The starting design is a 124-residue nanobody set against Nudix (nucleoside diphosphate linked moiety X)-type motif 5. Every structure here is computed, and every verdict on binding comes from a prediction of the interface, not from a measurement.

Target sequence: NSAADGVGIIALLKRTLHKDCVVLVKQFRPPMGCHTLEFPAGLIDDNESAETAALRELKEETGYKGEVVGVTPVTCLDPGLSNCTTNIVMVNINGDDIENINPTQQLGKISDMNNAAVMYQSIIVLSLCL

Starting nanobody: QVQLQESGGGLVQTGGSLRLSCKASGRTSFISLMAWSRQAPGKQREFVASISTGGGSTYYSGSVKGRFTVSRDNAKETVYLQMNDLKPEDSAVYYCAAEVPLSAAGLPLYASYWGRGTQVTVSS

The two are predicted to dock like this:
Amino acid sequence: NSAADGVGIIALLKRTLHKDCVVLVKQFRPPMGCHTLEFPAGLIDDNESAETAALRELKEETGYKGEVVGVTPVTCLDPGLSNCTTNIVMVNINGDDIENINPTQQLGKISDMNNAAVMYQSIIVLSLCL
Amino acid sequence: QVQLQESGGGLVQTGGSLRLSCKASGRTSFISLMAWSRQAPGKQREFVASISTGGGSTYYSGSVKGRFTVSRDNAKETVYLQMNDLKPEDSAVYYCAAEVPLSAAGLPLYASYWGRGTQVTVSS
């Protein structure tokens, strides 16, 4: 098994008559006390491939259904902070697919809290035209 | 994945003290930092305090510095928030969060996990 501990996702949103866009998320980061713009990312579950983890995390965080087009070799360039290893997974999103017209986030790890009046993770999908 | 469970909230009088706990379970070995945030009704959430797992470095918001202390018990995978000299403005739902760095290839990548929160109410 050459899969890493986690994934980062570079996702391109492709729509008819639109330029391709990179999908980012805006998240509150407690150590900084502010929101940051980040690529979607998460840990790989037991017995889960990097590809499956990337598509799951993308769907949970952004609501988009995507298709993997590439996976990088395992890398760890975070000296002194973590022994965690990461695959970068490249994903295409068919923005014309009915599932992707009105994407709905599936923040299941915090969804019970999302049904209350108090939420700590808000994700804003941003498109950067290429 | 990482699960977080807060406890220790409740009703306390102005000037009183309360200690919150947050227990982490699951894949906790990847956590680099744990933090407390809070949200009062009708307000935006705000950072309260954080503690790193590597060096134990702590950081506090200005509104709680000198009154609150964050600490960690590595053996129990638990972070505490000791809240002293409580004021009505401290009333909120307090949330525990954990950050997992996934950075690779020069990209800053993180995963965040949140607990369900615990209510703190400070009466006058």

Numbering is sequential along each chain, with no antibody scheme applied. The binder's CDR3 lies across the target's strands, with Leu102 on target Gly6, Ala41, Gly42 and Cys84, and Leu109 on target Gly8 and Phe39. Binder Glu99 forms a salt bridge with target Arg29. In CDR1, Phe30 rests on target Asp5, Leu43 and Cys84, while the framework meets target Phe28, Pro30 and Tyr120. This design is the first lead, and all mutations are in the binder.

## Variant 1

Q: What do Y110L and Y113N do to predicted affinity for the target?

A: They lower it. In the lead, binder Tyr110 lies against target Arg29 and binder Tyr113 against target Leu43. Losing both rings may remove useful packing, but the variant cannot be placed on the target with confidence, so its contacts are unknown.

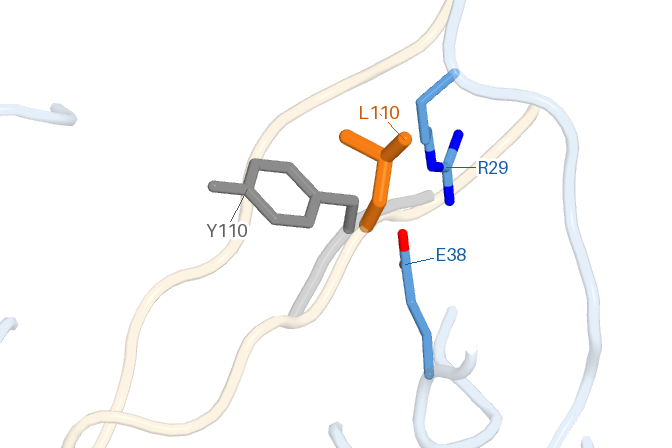
Y110L near target Arg29 and Glu38, with the old side chain in gray, the new one in orange and target residues in blue. Throughout, dashed lines are the polar contacts of just the one model drawn; the text follows the consensus of the predictions, so the two can differ.

## Variant 2

Q: Could S29R with L109F boost binding?

A: Yes, the model predicts a boost. In CDR3, Phe109 keeps leucine's contacts with target Gly8 and Phe39 and adds Ala41 and Ile88, while binder Leu102 lets go of that alanine. A flat ring plausibly fills the space over a glycine well. In CDR1, the new arginine grazes target Asp5, where serine made no lasting contact. Neither mutation is isolated, and both carry forward.

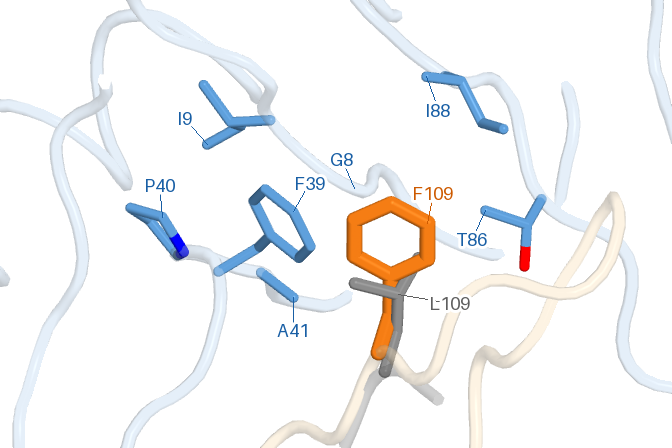
L109F among target Gly8, Phe39, Ala41 and Ile88.

## Variant 3

Q: Would the P101N, S112T variant bind less well than the current lead?

A: No, it is predicted to bind better. Binder Pro101 only brushes target Cys84, whereas Asn101 hydrogen-bonds through its backbone to target Ser82, perhaps because replacing proline frees the main chain. Binder Thr112 trades serine's hydrogen bond to target Arg29 for packing on target Pro30. Although binder Tyr113 leaves target Leu43, this variant becomes the lead.

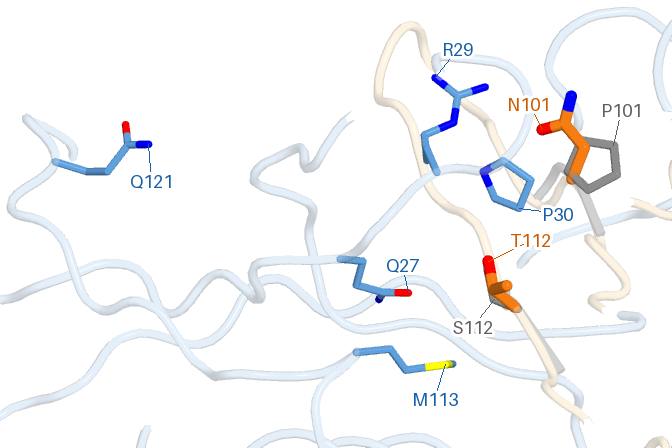
P101N and S112T, with target Gln27, Arg29, Pro30 and Gln121.

## Variant 4

Q: What do L102F and S103Y do to predicted affinity?

A: They lower it sharply. Binder Phe102 gains target Val7 and Ala41 but loses Cys84 and the backbone hydrogen bond to Thr86. Binder Tyr103, like the serine before it, only skims the target. Two bulky rings may push the loop out of place, which new packing elsewhere in CDR3 fails to offset.

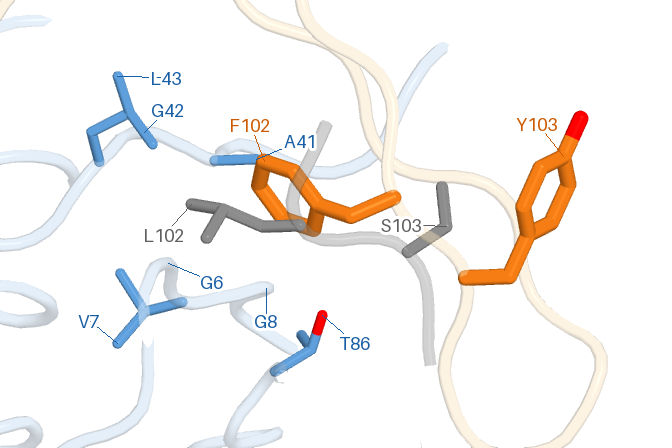
L102F and S103Y near target Gly6, Val7, Gly42 and Thr86.

## Variant 5

Q: Could F109Y with Y110K strengthen binding?

A: No, the prediction is weaker binding. Binder Tyr109 keeps the ring's contacts and adds target Ile9, but brings a hydroxyl into a largely nonpolar site. Binder Lys110 still packs on target Arg29, now setting like charges together. Either could be costly, and binder Gln1 also loses its hydrogen bonds to target Leu43 and Asp45.

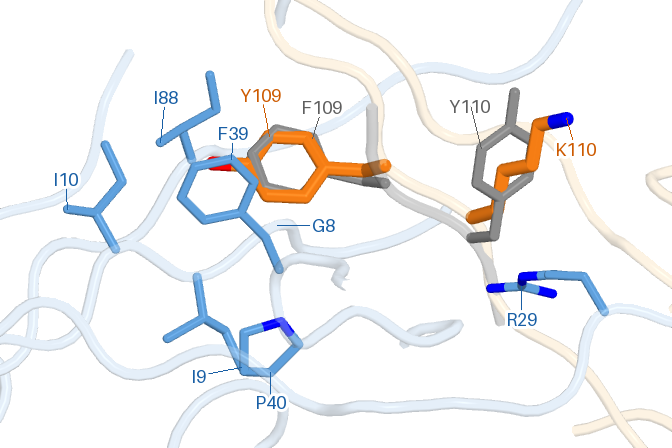
F109Y and Y110K, with target Gly8, Ile9, Arg29 and Phe39.

## Variant 6

Q: Would the R27F, A104P variant bind less well than the current lead?

A: Yes, far less well in the model. In the lead, binder Arg27 packs on target Leu43, hydrogen-bonds to the Ile44 backbone and forms a salt bridge with Asp45. Phenylalanine keeps only the packing. Binder Pro104 adds target Ile88 to alanine's contact with Thr86, and binder Pro108 gains contacts, but others fade around target Pro30, Pro31 and Leu43. The lost polar bonds or a stiffened CDR3 could be responsible.

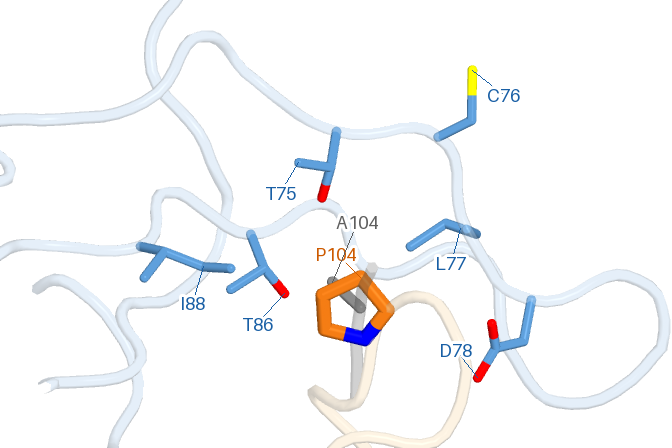
A104P beside target Thr75, Thr86 and Ile88.

## Variant 7

Q: What do S103R and F109L do to predicted affinity?

A: They lower it. Binder Arg103 forms a salt bridge with target Asp78, where serine only grazed Leu77 and Thr86. Binder Leu109, however, falls short of target Ile88. The new charge pair may be worth less than the lost nonpolar packing.

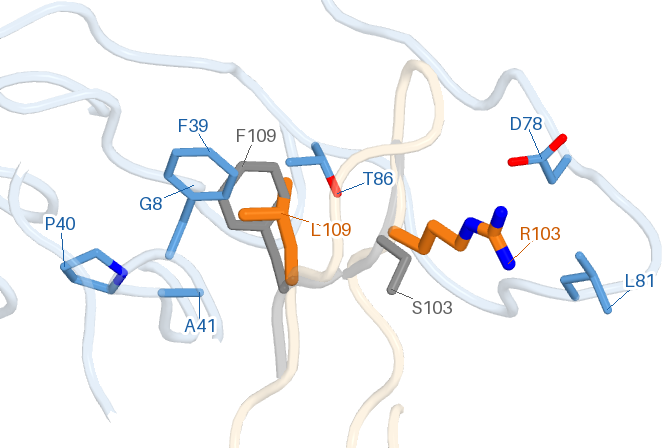
F109L and S103R, with target Gly8, Phe39, Ala41 and Asp78.

## Variant 8

Q: Could L102D with S103G boost binding?

A: No, binding is expected to fall steeply. The lead's Leu102 sits snugly on target Gly6, Gly42 and Cys84. Aspartate would put a charge there, and glycine could loosen the loop next door. This remains conjecture, because the model finds no reliable placement for the variant.

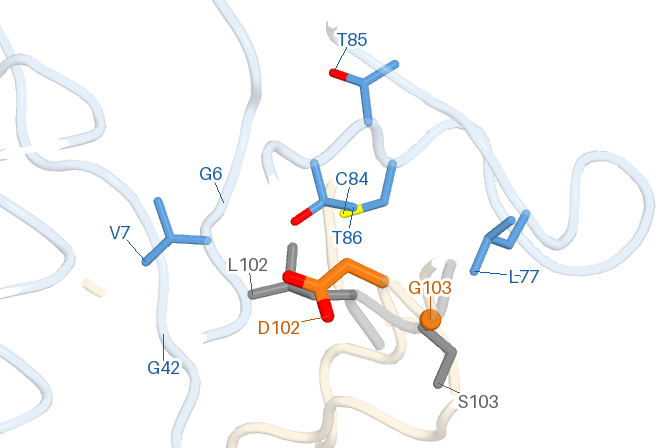
L102D and S103G near target Gly6, Gly42, Cys84 and Thr86.

## Variant 9

Q: Would the S103N, F109Y variant bind less well than the current lead?

A: Yes, it is predicted to bind much less well. Binder Asn103 stays in only light contact, and Tyr109 covers the same target residues as phenylalanine. Binder Ala104 even gains target Ile88, so the contacts do not explain the drop. Both variants carrying Tyr109 fall behind, which casts suspicion on its hydroxyl without isolating it.

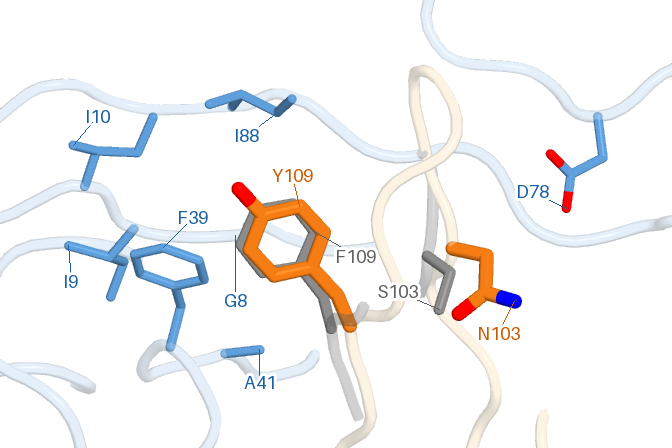
F109Y and S103N, with target Gly8, Phe39, Asp78 and Ile88.

## Variant 10

Q: What does F109E do to predicted affinity?

A: It lowers it greatly. Binder Glu109 retains target Gly8 but loses Phe39, Ala41 and Ile88. Binder Leu102 and Leu107 pick up nearby packing without rescuing the design. As a lone mutation, this ties the loss to position 109, probably because a carboxylate is poorly accommodated among nonpolar groups.

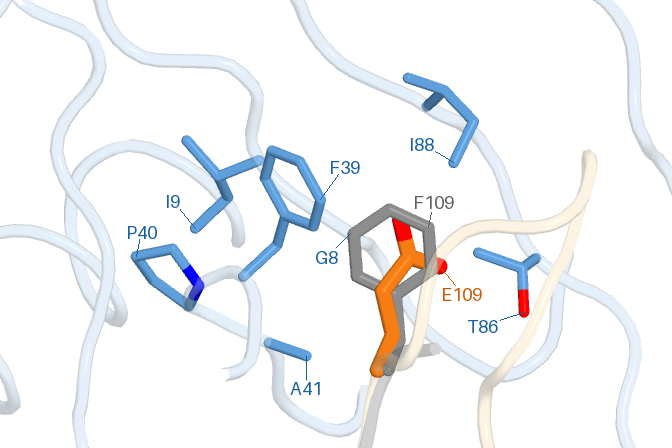
F109E among target Gly8, Phe39, Ala41 and Ile88.

## Variant 11

Q: Could A97M with L102Q improve binding?

A: No, the model expects a decline. Binder Met97 packs on target Pro30, which alanine only grazed. Binder Gln102 gives up packing on target Gly6 but hydrogen-bonds to the Val7 and Gly42 backbones. Binder Thr112 gains target Gln27, while binder Glu99 slips off target Pro31. The new hydrogen bonds may not repay the cost of taking an amide out of water.

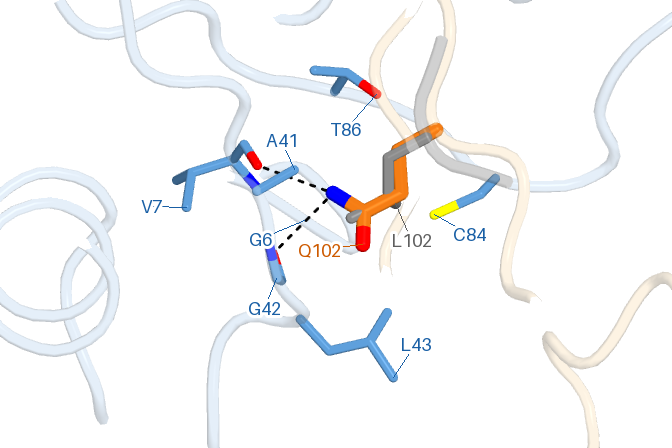
L102Q near target Gly6, Val7, Gly42 and Cys84.

## Variant 12

Q: Would the L102I, F109L variant bind less well than the current lead?

A: Yes, according to the prediction. Binder Ile102 reproduces leucine's contacts, but Leu109 loses target Phe39 and Ile88. Binder Asn101 also drops its bond to target Ser82. The smaller side chain at 109 is a plausible cause, though isoleucine's branching could disturb the loop too.

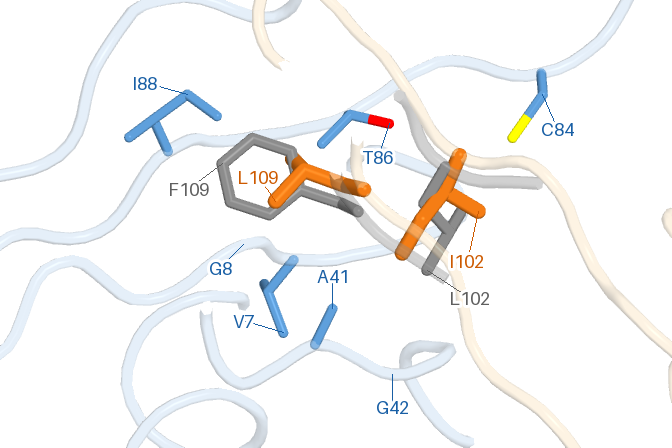
L102I and F109L, with target Gly8, Ala41, Gly42 and Ile88.

## Variant 13

Q: What does L107G do to predicted affinity?

A: It lowers it. Binder Leu107 only brushes target Ile10 and Ile88, and glycine makes no lasting contact. Even a marginal side chain can matter, perhaps by shielding the neighboring nonpolar patch or restraining CDR3.

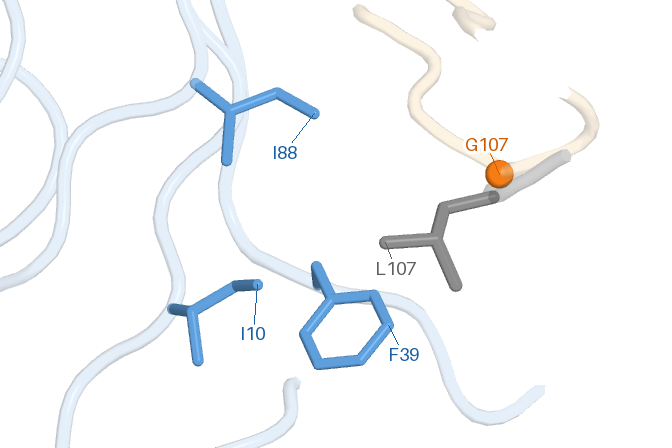
L107G near target Ile10, Phe39 and Ile88.

## Variant 14

Q: Could F30V boost binding?

A: Yes, stronger binding is predicted. In CDR1, Val30 packs on target Asp5, Leu43 and Cys84, just as phenylalanine did. Binder Arg27 and Arg29 now form salt bridges with target Asp5, and the latter also hydrogen-bonds to the target's Asn83 backbone. The smaller side chain seems to let the loop settle closer, outweighing binder Gln1's lost bond to target Leu43. F30V joins the lead.

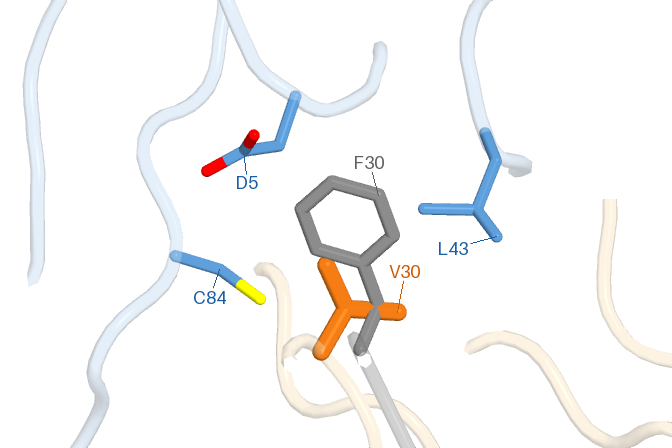
F30V against target Asp5, Leu43 and Cys84.

## Variant 15

Q: Would the S52R, S57A variant bind less well than the current lead?

A: No, it is expected to bind about as well. Neither CDR2 position keeps in touch with the target before or after mutation, which likely explains the indifference. The lead stays as it is.

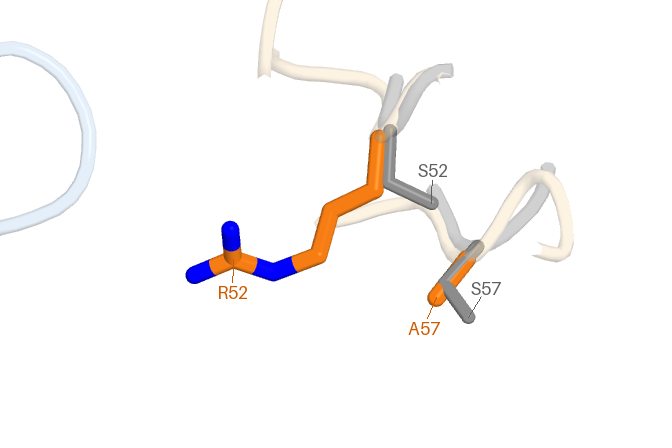
S52R and S57A, with no target residue close enough to draw.

## Variant 16

Q: What do R29S and F109L do to predicted affinity?

A: They lower it. Binder Ser29 loses arginine's bonds to target Asp5 and Asn83, and binder Val30 leaves that aspartate too. Binder Leu109 gives up target Ala41 and Ile88. Undoing variant 2 supports the value of that pair, without dividing the credit.

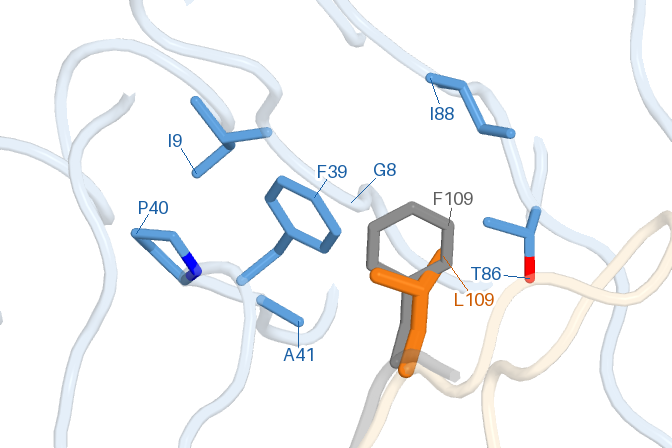
F109L among target Gly8, Phe39, Ala41 and Ile88.

## Variant 17

Q: Could G55D with A111V boost binding?

A: Yes, the model favors it. In CDR3, Val111 packs on target Ala41 and Gly42, which alanine scarcely reaches. Binder Arg27 gains contacts with the target's Asp5 backbone and Leu43, and binder Tyr110 with target Glu38. Position 55 in CDR2 stays clear of the target, so valine filling a gap is the likelier explanation, though it is not tested alone. Both mutations are kept.

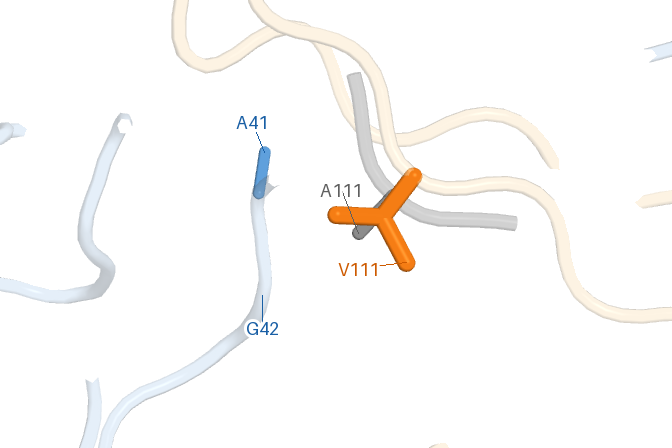
A111V beside target Ala41 and Gly42.

## What the target wants

The best design is variant 17, which carries S29R, F30V, G55D, P101N, L109F, A111V and S112T. It is predicted to bind far better than the start, with a confidently modelled interface.

Final sequence: QVQLQESGGGLVQTGGSLRLSCKASGRTRVISLMAWSRQAPGKQREFVASISTGDGSTYYSGSVKGRFTVSRDNAKETVYLQMNDLKPEDSAVYYCAAEVNLSAAGLPFYVTYWGRGTQVTVSS

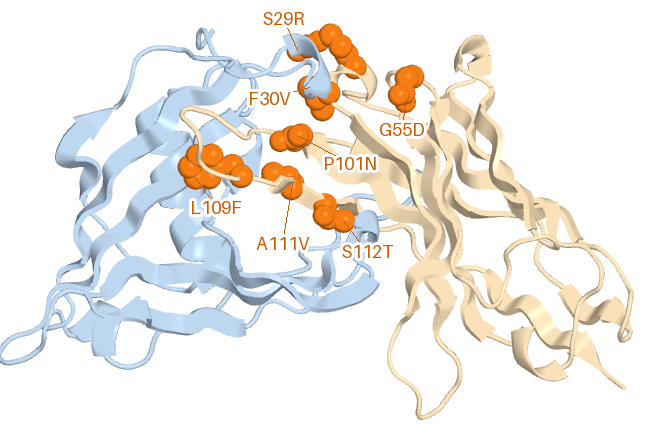
The final complex, with the target in pale blue, the binder in pale orange and side chains that differ from the start as orange spheres.

The predictions favor well-fitted nonpolar side chains from CDR3 across the target's strands: Phe109 over target Gly8, Phe39, Ala41 and Ile88, Leu102 over target Gly6, Gly42 and Cys84, and Val111 over target Ala41 and Gly42, with Leu107 retained at the edge. The favored loop also bonds through its backbone at 101 and 102 to target Ser82 and Thr86, rests Thr112 on target Pro30, and meets target Arg29 with Glu99 and Tyr110.

In CDR1, the predictions favor a compact valine at 30, with arginines at 27 and 29 to engage target Asp5 and nearby backbone. The CDR2 positions tried offer no direct contact.

The clearest things to avoid are a negative charge at binder position 109 and a missing side chain at 107. Variants that put leucine or tyrosine at 109, replace Leu102, Ser103 or Tyr110, or lose Arg27 also trail their leads in predicted binding, although each carries a second mutation. Extra contacts alone are a poor guide, since several variants gain salt bridges or hydrogen bonds and still fall behind in the model.